Tuning a minibinder against endoribonuclease YbeY

The target is endoribonuclease YbeY from a Halobacteriovoraceae bacterium, a member of a family involved in ribosomal RNA maturation. The binding site spans several strands, an adjoining helix and nearby loops.

Target sequence: MNSFESYTTIKLMNDKSLNLDVFFENQLDLPDPIGTEDISELSSVCESFLEELISHELEDFQIFNLNLLLVDQTQIQEINKKYRDKDKVTDVLSFPQYEDLRGGSYQILAPEEELGDIIICYDVCRTQAKEHSLSFREEFLHLAVHGFLHICGYDHEISENEEKIMEELEEKLLLSMKKKKSRD

The starting binder has 65 residues: MSERIKKLIKKFDKLAERRDIARIAGFSSKKYENQLIKIFNRMKNDLSEELFEKYKDKLMEVMND

Predicted structure:
Amino acid sequence: MNSFESYTTIKLMNDKSLNLDVFFENQLDLPDPIGTEDISELSSVCESFLEELISHELEDFQIFNLNLLLVDQTQIQEINKKYRDKDKVTDVLSFPQYEDLRGGSYQILAPEEELGDIIICYDVCRTQAKEHSLSFREEFLHLAVHGFLHICGYDHEISENEEKIMEELEEKLLLSMKKKKSRD
Amino acid sequence: MSERIKKLIKKFDKLAERRDIARIAGFSSKKYENQLIKIFNRMKNDLSEELFEKYKDKLMEVMND
């Protein structure tokens, strides 16, 4: 099978040049509020977005891993203080492996690469969900999409134009997850 | 210094940061440490003596932590 499947042939038949695997990790002693299907849906939507963003830069089929970490207030405050110089609890932090995927300024070294880490605070997510009249799941996925766009290189703090672009992409990705769920 | 080596250095520094974050968050850092070793080995022969010692020391701190 591999002798019949060139990279070009695989792309034409599958219309796919990469795979994105999202790994959700939670070591809090709490009921798991996020199911396997939620992570699979998030991975599928983010993968489609990533394919559109970078497929033209790839020579071979590429696997990317993204880590999604659920932490408590103390942990995220410590991370925020150490790496953002802000001694405050926050809702989400993102730590991309590549500086900006939009510009093609990255180097692929292995068939499986890391995109980065998204860190979500359980307590803040729960509070914000109530404030927004959303389920924990809905708010969590919103924060995860927000963090994913940061992993790709978007930054709402650069300008009002960048903020609008990021907000529009967030809405697009979240709508895509709702459409896929309604088909099931 | 070549663009390839500059990119490898950036990748090392970001991965070391993410390794530390995983530890603060209570998760295993082993995959990050393995990747740091691989990156160092890919760049070490192309580094100046000063940069070689710097990144060797950074790697040893990670591995002894």
């Amino acid at each position: 099978m591999n002798s019949f499947e060139s990279y070009t042939t695989i792309k034409l038949m599958n219309d796919k040049s990469l795979n994105l695997d999202v790994f959700f990790e939670n070591q809090l002693d709490l009921p798991d509020p996020i199911g396997t299907e939620d992570i699979s849906e998030l991975s599928s939507v983010c993968e489609s977005f990533l394919e559109e963003l970078i497929s033209h830069e790839l020579e071979d089929f590429q696997i990317f891993n993204l880590n999604l970490l659920l932490v408590d207030q103390t942990q995220i405050q410590e991370i925020n203080k150490k790496y953002r110089d802000k001694d405050k609890v926050t809702d989400v932090l993102s730590f991309p492996q590549y500086e900006d995927l939009r510009g093609g300024s990255y180097q692929i070294l292995a068939p499986e690469e890391e995109l980065g880490d998204i860190i979500i605070c359980y307590d803040v997510c729960r509070t914000q969900a109530k404030e927004h009249s959303l389920s924990f799941r809905e708010e969590f996925l919103h924060l995860a999409v927000h963090g994913f766009l940061h992993i790709c290189g978007y930054d709402h703090e650069i300008s009002e134009n960048e903020e609008k672009i990021m907000e529009e992409l967030e809405e697009k990705l979240l709508l895509s997850m709702k459409k896929k769920k309604s088909r099931d | 210094m070549s663009e390839r080596i500059k990119k490898l250095i950036k990748k090392f520094d970001k991965l070391a940061e993410r390794r530390d974050i995983a530890r603060i968050a209570g998760f295993s850092s082993k995959k990050y440490e393995n990747q740091l070793i691989k990156i160092f080995n890919r760049m070490k022969n192309d580094l100046s003596e000063e940069l070689f010692e710097k990144y060797k020391d950074k790697l040893m701190e990670v591995m002894n932590d």

The binder's first helix runs from the target loop bearing Q107 and L109, across the strands bearing F95 and D117, to the target helix bearing I79 and Y83. A short binder loop and a second helix complete the interface. Each round mutates the parent sequence, meaning the best design so far, and is judged against it. All structures and binding outcomes here are computed, and none has been measured.

1. For the I21Y variant, the predicted strength of binding shrinks sharply. Binder I21 sits in the first helix, nestled among target I79, Y83, F95 and I119. With tyrosine there, the complex cannot be modelled reliably. A large ring with a polar tip is probably too much for this hydrophobic pocket, and the parent keeps I21.

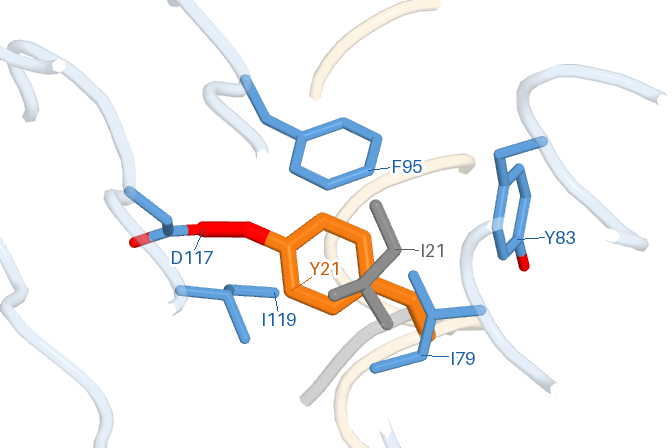
The I21Y mutation beside target I79, Y83, F95 and I119, with the old side chain gray, the new one orange and target residues blue. Dashes in these pictures mark polar contacts in a single prediction; the description keeps to bonds found in a majority of the models.

2. Once K11Q+K14Q+K56Y is made, the modelled interaction with the target is undermined. In the first helix, Q11 gives up the salt bridge to target E113 and contact with L109, instead meeting Y98 and hydrogen bonding to the Q107 backbone. Q14 only grazes target Q97, against which lysine rested, and binder I21 loses target I119. Position 56, in the third helix, stays clear of the interface. No single mutation can be blamed, and all are dropped.

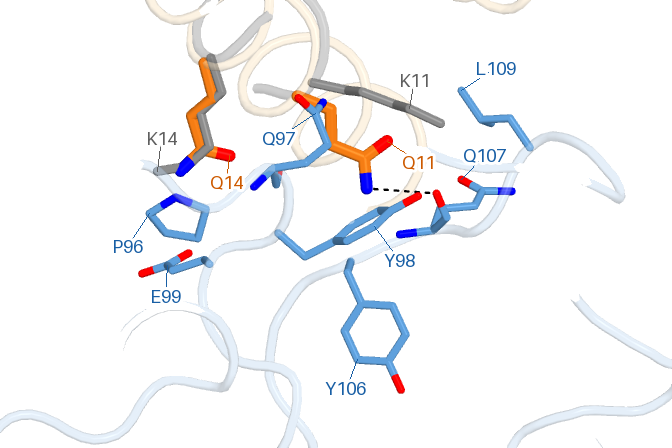
K11Q and K14Q near target Q97, Y98, Q107 and L109.

3. Versus the parent sequence, the K11L variant is predicted to be about as good a binder. Leucine keeps the backbone hydrogen bond to target Q97 and lies against Q97 and Y98, but loses E113 and L109. The salt bridge thus seems replaceable, perhaps because new nonpolar contact compensates. The parent is unchanged.

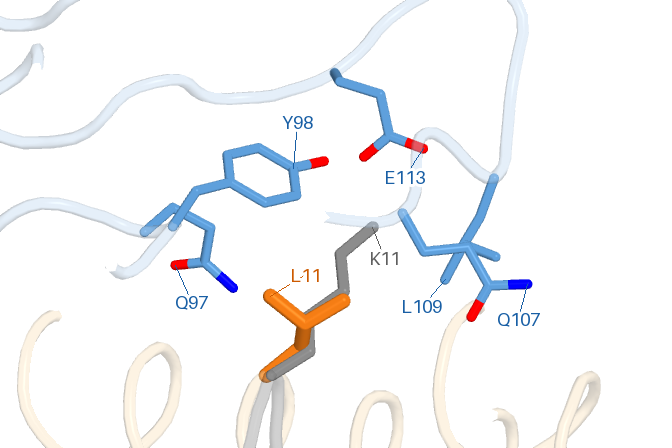
K11L among target Q97, Y98, L109 and E113.

4. The G26V mutant is expected to bind the target less avidly than the parent. Binder G26, in the loop after the first helix, makes a backbone hydrogen bond to target Q27. Valine loses this bond and only brushes target Q27 and Q75. Glycine permits backbone angles that a branched residue resists, which may explain the result, and it stays.

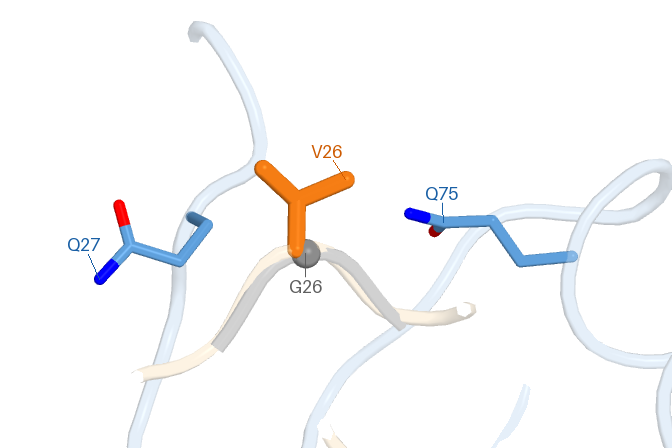
G26V next to target Q27 and Q75.

5. Relative to the parent, F27A leaves the computed association essentially unaltered. The binder's loop phenylalanine covers target E25, N26, Q27 and L69, whereas alanine reaches only L69. Meanwhile, binder I24 gains a backbone hydrogen bond to target Q75, and binder K31 meets target E114. Either the ring contributes little or these adjustments offset its removal. The parent retains F27.

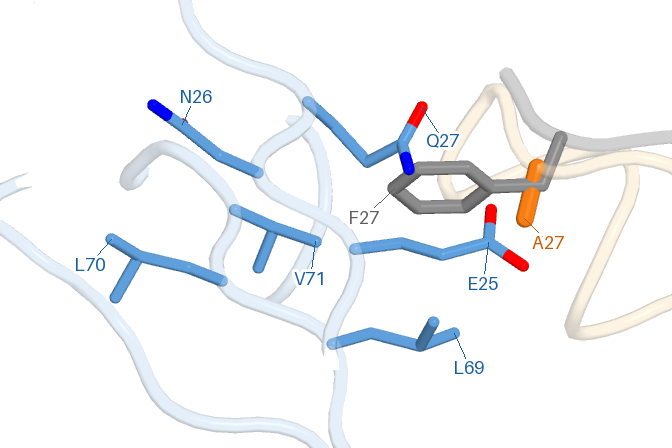
F27A opposite target E25, N26, Q27 and L69.

6. K11R+E17Y+D20S appears, in the models, to impair binding severely. R11 keeps target E113 and L109 but loses the backbone bond to Q97. Further along the first helix, Y17 extends from target Y83 to F95, while S20 forfeits aspartate's salt bridge to target K82 and hydrogen bond to Y83. Binder I21 also parts from target I119. This round alone cannot apportion the damage, and the set is discarded.

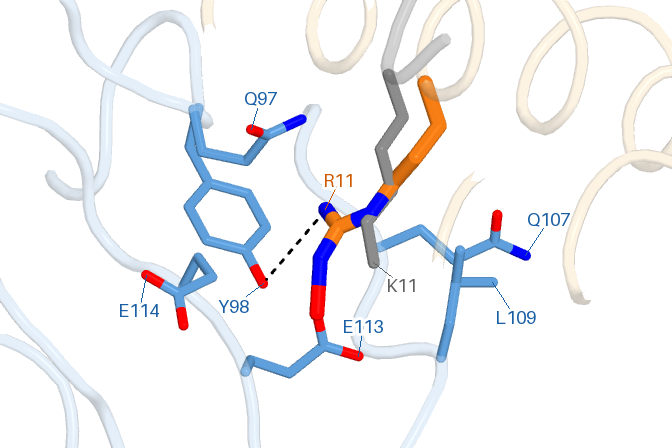
K11R near target Q97, L109 and E113.

7. For the E17Y variant, the predicted strength of binding falls steeply. Glutamate lies against target Y83; tyrosine adds F95, but binder I21 again loses target I119. The ring may keep its neighbor from seating fully in the pocket. This mutation could by itself account for round 6, which therefore says little about K11R or D20S. E17 stays.

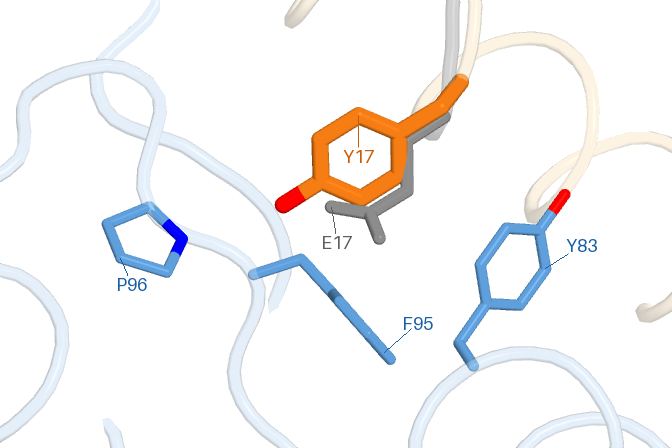
E17Y beside target Y83, F95 and P96.

8. Once Q35T is made, the modelled interaction is preserved at about the parent's level. Binder Q35, in the second helix, merely skims target E114, and the shorter threonine makes no lasting contact. There seems to be little to lose here, and the mutation is not adopted.

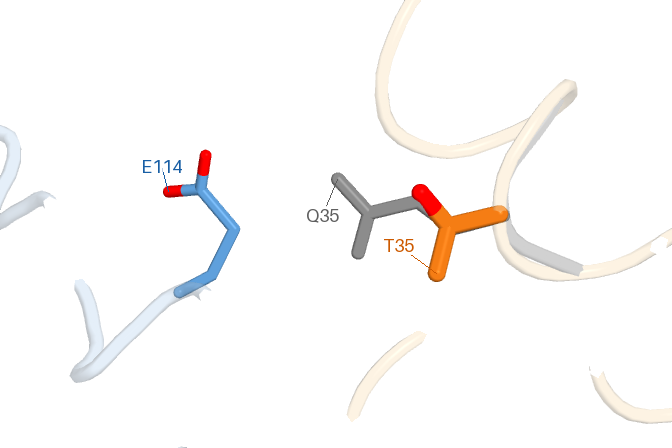
Q35T across from target E114.

9. Versus the parent, the L15Q+R18H+I24R variant is predicted to be much the weaker binder. All three positions lie in the first helix, where residue 15 remains marginal to the interface. H18 touches target F95, Q97 and D117 but lacks arginine's salt bridges to E114 and D117 and its hydrogen bond to Q97. R24 leaves target E78 and I79 and brings its positive charge near target K82. Either lost pairing or repulsion could be responsible, and the parent stands.

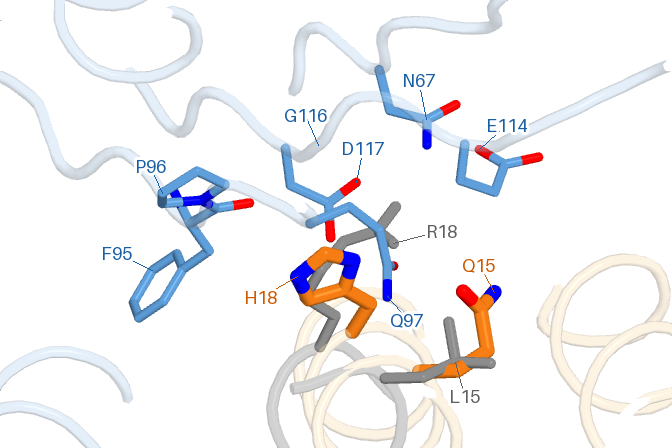
R18H and L15Q near target F95, Q97, E114 and D117.

10. The A22F mutant should, by prediction, bind more avidly than the parent. Alanine at this first-helix position makes no steady contact, while phenylalanine reaches target N67 and L69 on the strands. Binder I24 also gains a backbone bond to target Q75, and binder Y32 settles against target E114, although binder L8 loses target L109. The ring probably fills vacant space over a partly nonpolar surface. A22F joins the parent sequence.

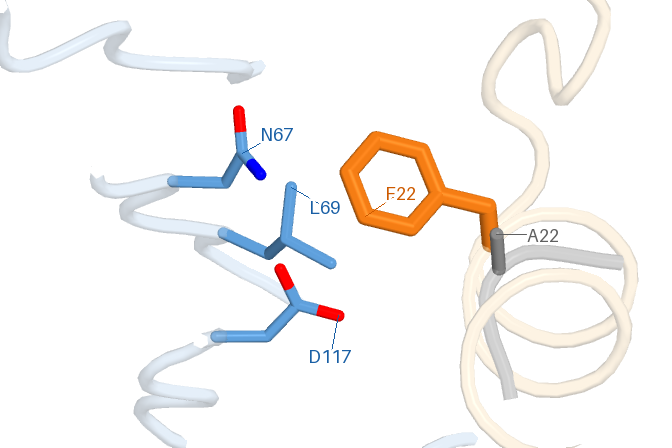
A22F facing target N67, L69 and D117.

11. Relative to the new parent, I21L+F22Y+F27R greatly weakens the predicted association, and no dependable bound arrangement emerges. The mutations reshape the side chain in the target's I79 and F95 pocket, add a hydroxyl to the ring over N67 and L69, and put a charge in the loop near L69. Any of these might disturb the hydrophobic cluster, but none is isolated, and none is kept.

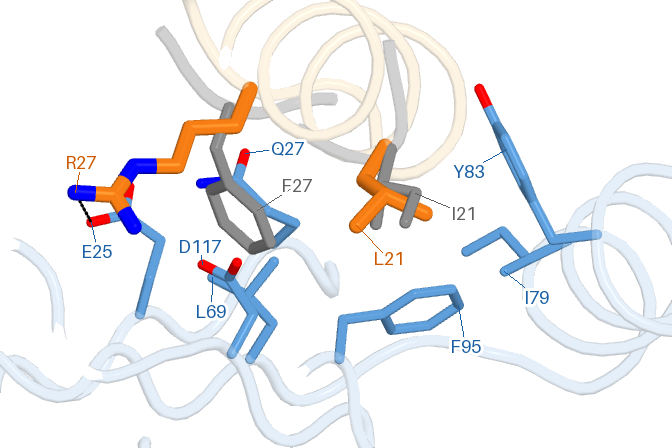
F27R and I21L with target E25, Q27, L69, I79 and F95.

12. I24R appears to impair modelled binding severely. Isoleucine rests against target E78 and I79, with a backbone bond to Q75. Arginine trades these for a salt bridge to E78 and a position close to the like-charged K82, while binder I21 loses target I119. The new ion pair apparently cannot repay the repulsion and lost nonpolar contact. The same mutation may explain round 9, leaving R18H unjudged. I24 stays.

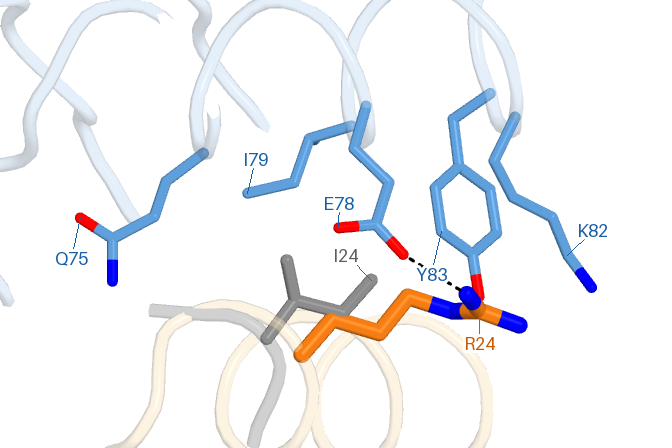
I24R along target Q75, E78, I79 and K82.

13. For the K11R variant, the predicted strength of binding grows. In the current parent, K11 holds the target only through its salt bridge to E113. Arginine keeps that bridge, lies against target Q97 and L109, and hydrogen bonds to the Q107 backbone. Since leucine matches lysine in round 3, the benefit probably comes from combining these contacts rather than from charge alone. K11R, whose merit could not be seen in round 6, is carried forward.

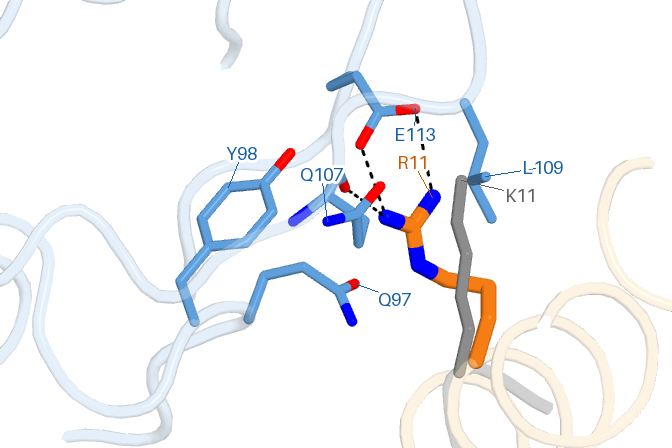
K11R with target Q97, Q107, L109 and E113.

14. Once A25L is made, the computed interaction is undermined. At the end of the first helix, leucine preserves alanine's backbone bond to target Q75 and adds contact with V71, Q75 and I79. However, binder I21 loses target I119. The extra bulk may prop the helix away from the pocket, so A25 is retained.

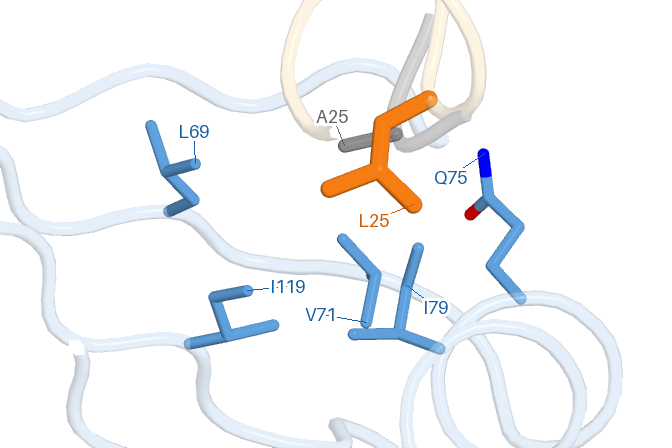
A25L against target V71, Q75 and I79.

15. Versus the parent, the A25F variant is predicted to be a far weaker binder. Where alanine sits close enough for its backbone to bond to target Q75, phenylalanine yields no trustworthy model of the complex. The penalty rises from leucine to phenylalanine, suggesting a tight limit on size. Alanine remains.

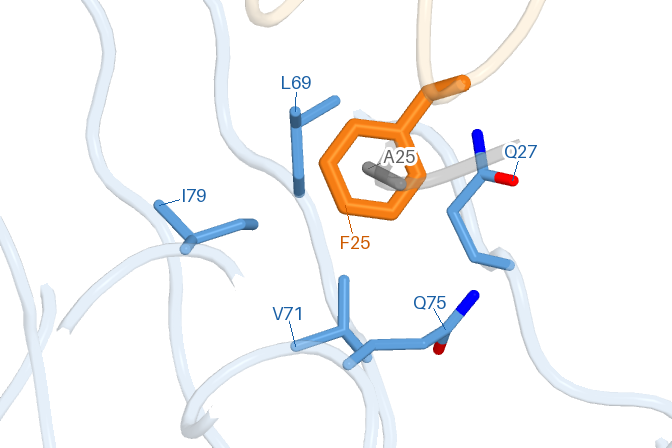
A25F near target L69, V71, Q75 and I79.

16. The K7I+E17I+R18F mutant is expected to bind more avidly than the parent. Early in the first helix, I7 loses a hydrogen bond to target Q107 but touches both Q107 and L109. I17 stays against target Y83 without reaching F95 as tyrosine does. F18 surrenders arginine's hydrogen bonds and its salt bridge to target D117, spreading instead over F95, P96, Q97, E114, G116 and D117. Burying more surface plausibly outweighs the polar losses, though the credit belongs to the set. All three enter the parent.

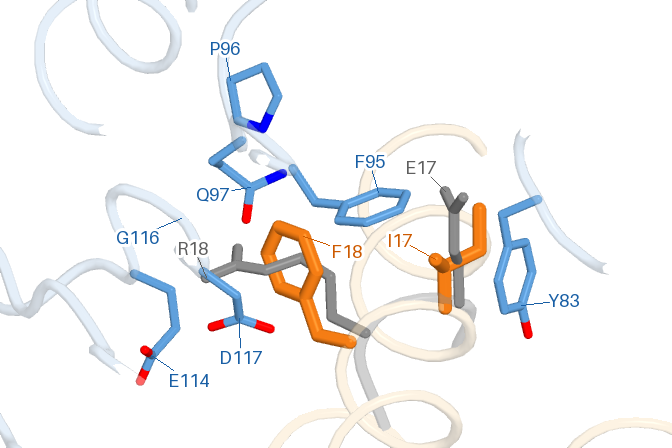
R18F and E17I over target Y83, F95, P96, Q97 and D117.

17. Relative to this parent, K14L greatly weakens the predicted association. Both side chains lie against target Q97, but only lysine hydrogen bonds to the backbone of target P96. Losing that bond is the likely cost, and the weaker variant containing K14Q in round 2 is consistent with a preference for lysine. K14 is kept.

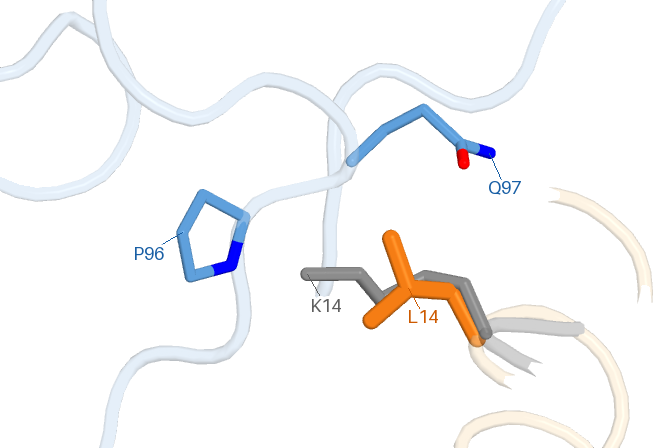
K14L beside target P96 and Q97.

18. E53Q appears to have no real effect on computed binding. Position 53 lies in the binder's third helix, and neither side chain engages the target, so removing the charge presumably matters little. The parent is unchanged.

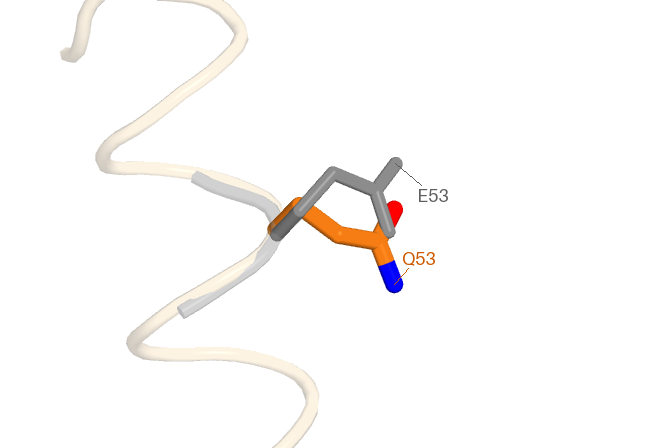
E53Q, with no target residue close enough to be drawn.

The best design is the round 16 sequence, which carries K7I+K11R+E17I+R18F+A22F. It is predicted to bind far better than the starting design, and its interface is modelled with confidence.

Final sequence: MSERIKILIKRFDKLAIFRDIFRIAGFSSKKYENQLIKIFNRMKNDLSEELFEKYKDKLMEVMND

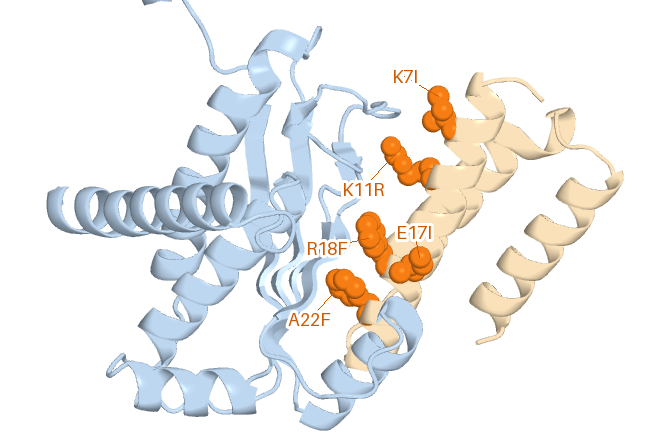
The whole final complex, with the target pale blue, the binder pale orange and side chains that differ from the start as orange spheres.

Against this target, the predictions favor a first helix seated closely on a largely nonpolar surface. Binder I21 fits among target I79, Y83, F95 and I119, and every variant seen to lose its contact with I119 fares worse. Around it, the models prefer isoleucine at 24, a small residue at 25, glycine at 26 and phenylalanine at 22, over target N67 and L69. Phenylalanine at 18 and isoleucines at 7 and 17 are favored as a group.

The favored polar side chains are arginine at 11, reaching target E113 and the Q107 backbone, and lysine at 14, bonding to the target P96 backbone. Binder D20 pairs with target K82 and Y83, and binder Y32 with target N67 and D117, though neither is tested alone. Positions 27, 35 and 53 tolerate the single mutations tried.

The predictions disfavor tyrosine at 17 or 21, bulk at 25, valine at 26, leucine at 14 and arginine at 24, beside target K82. Added contacts seem to pay only when they leave the central pocket filled.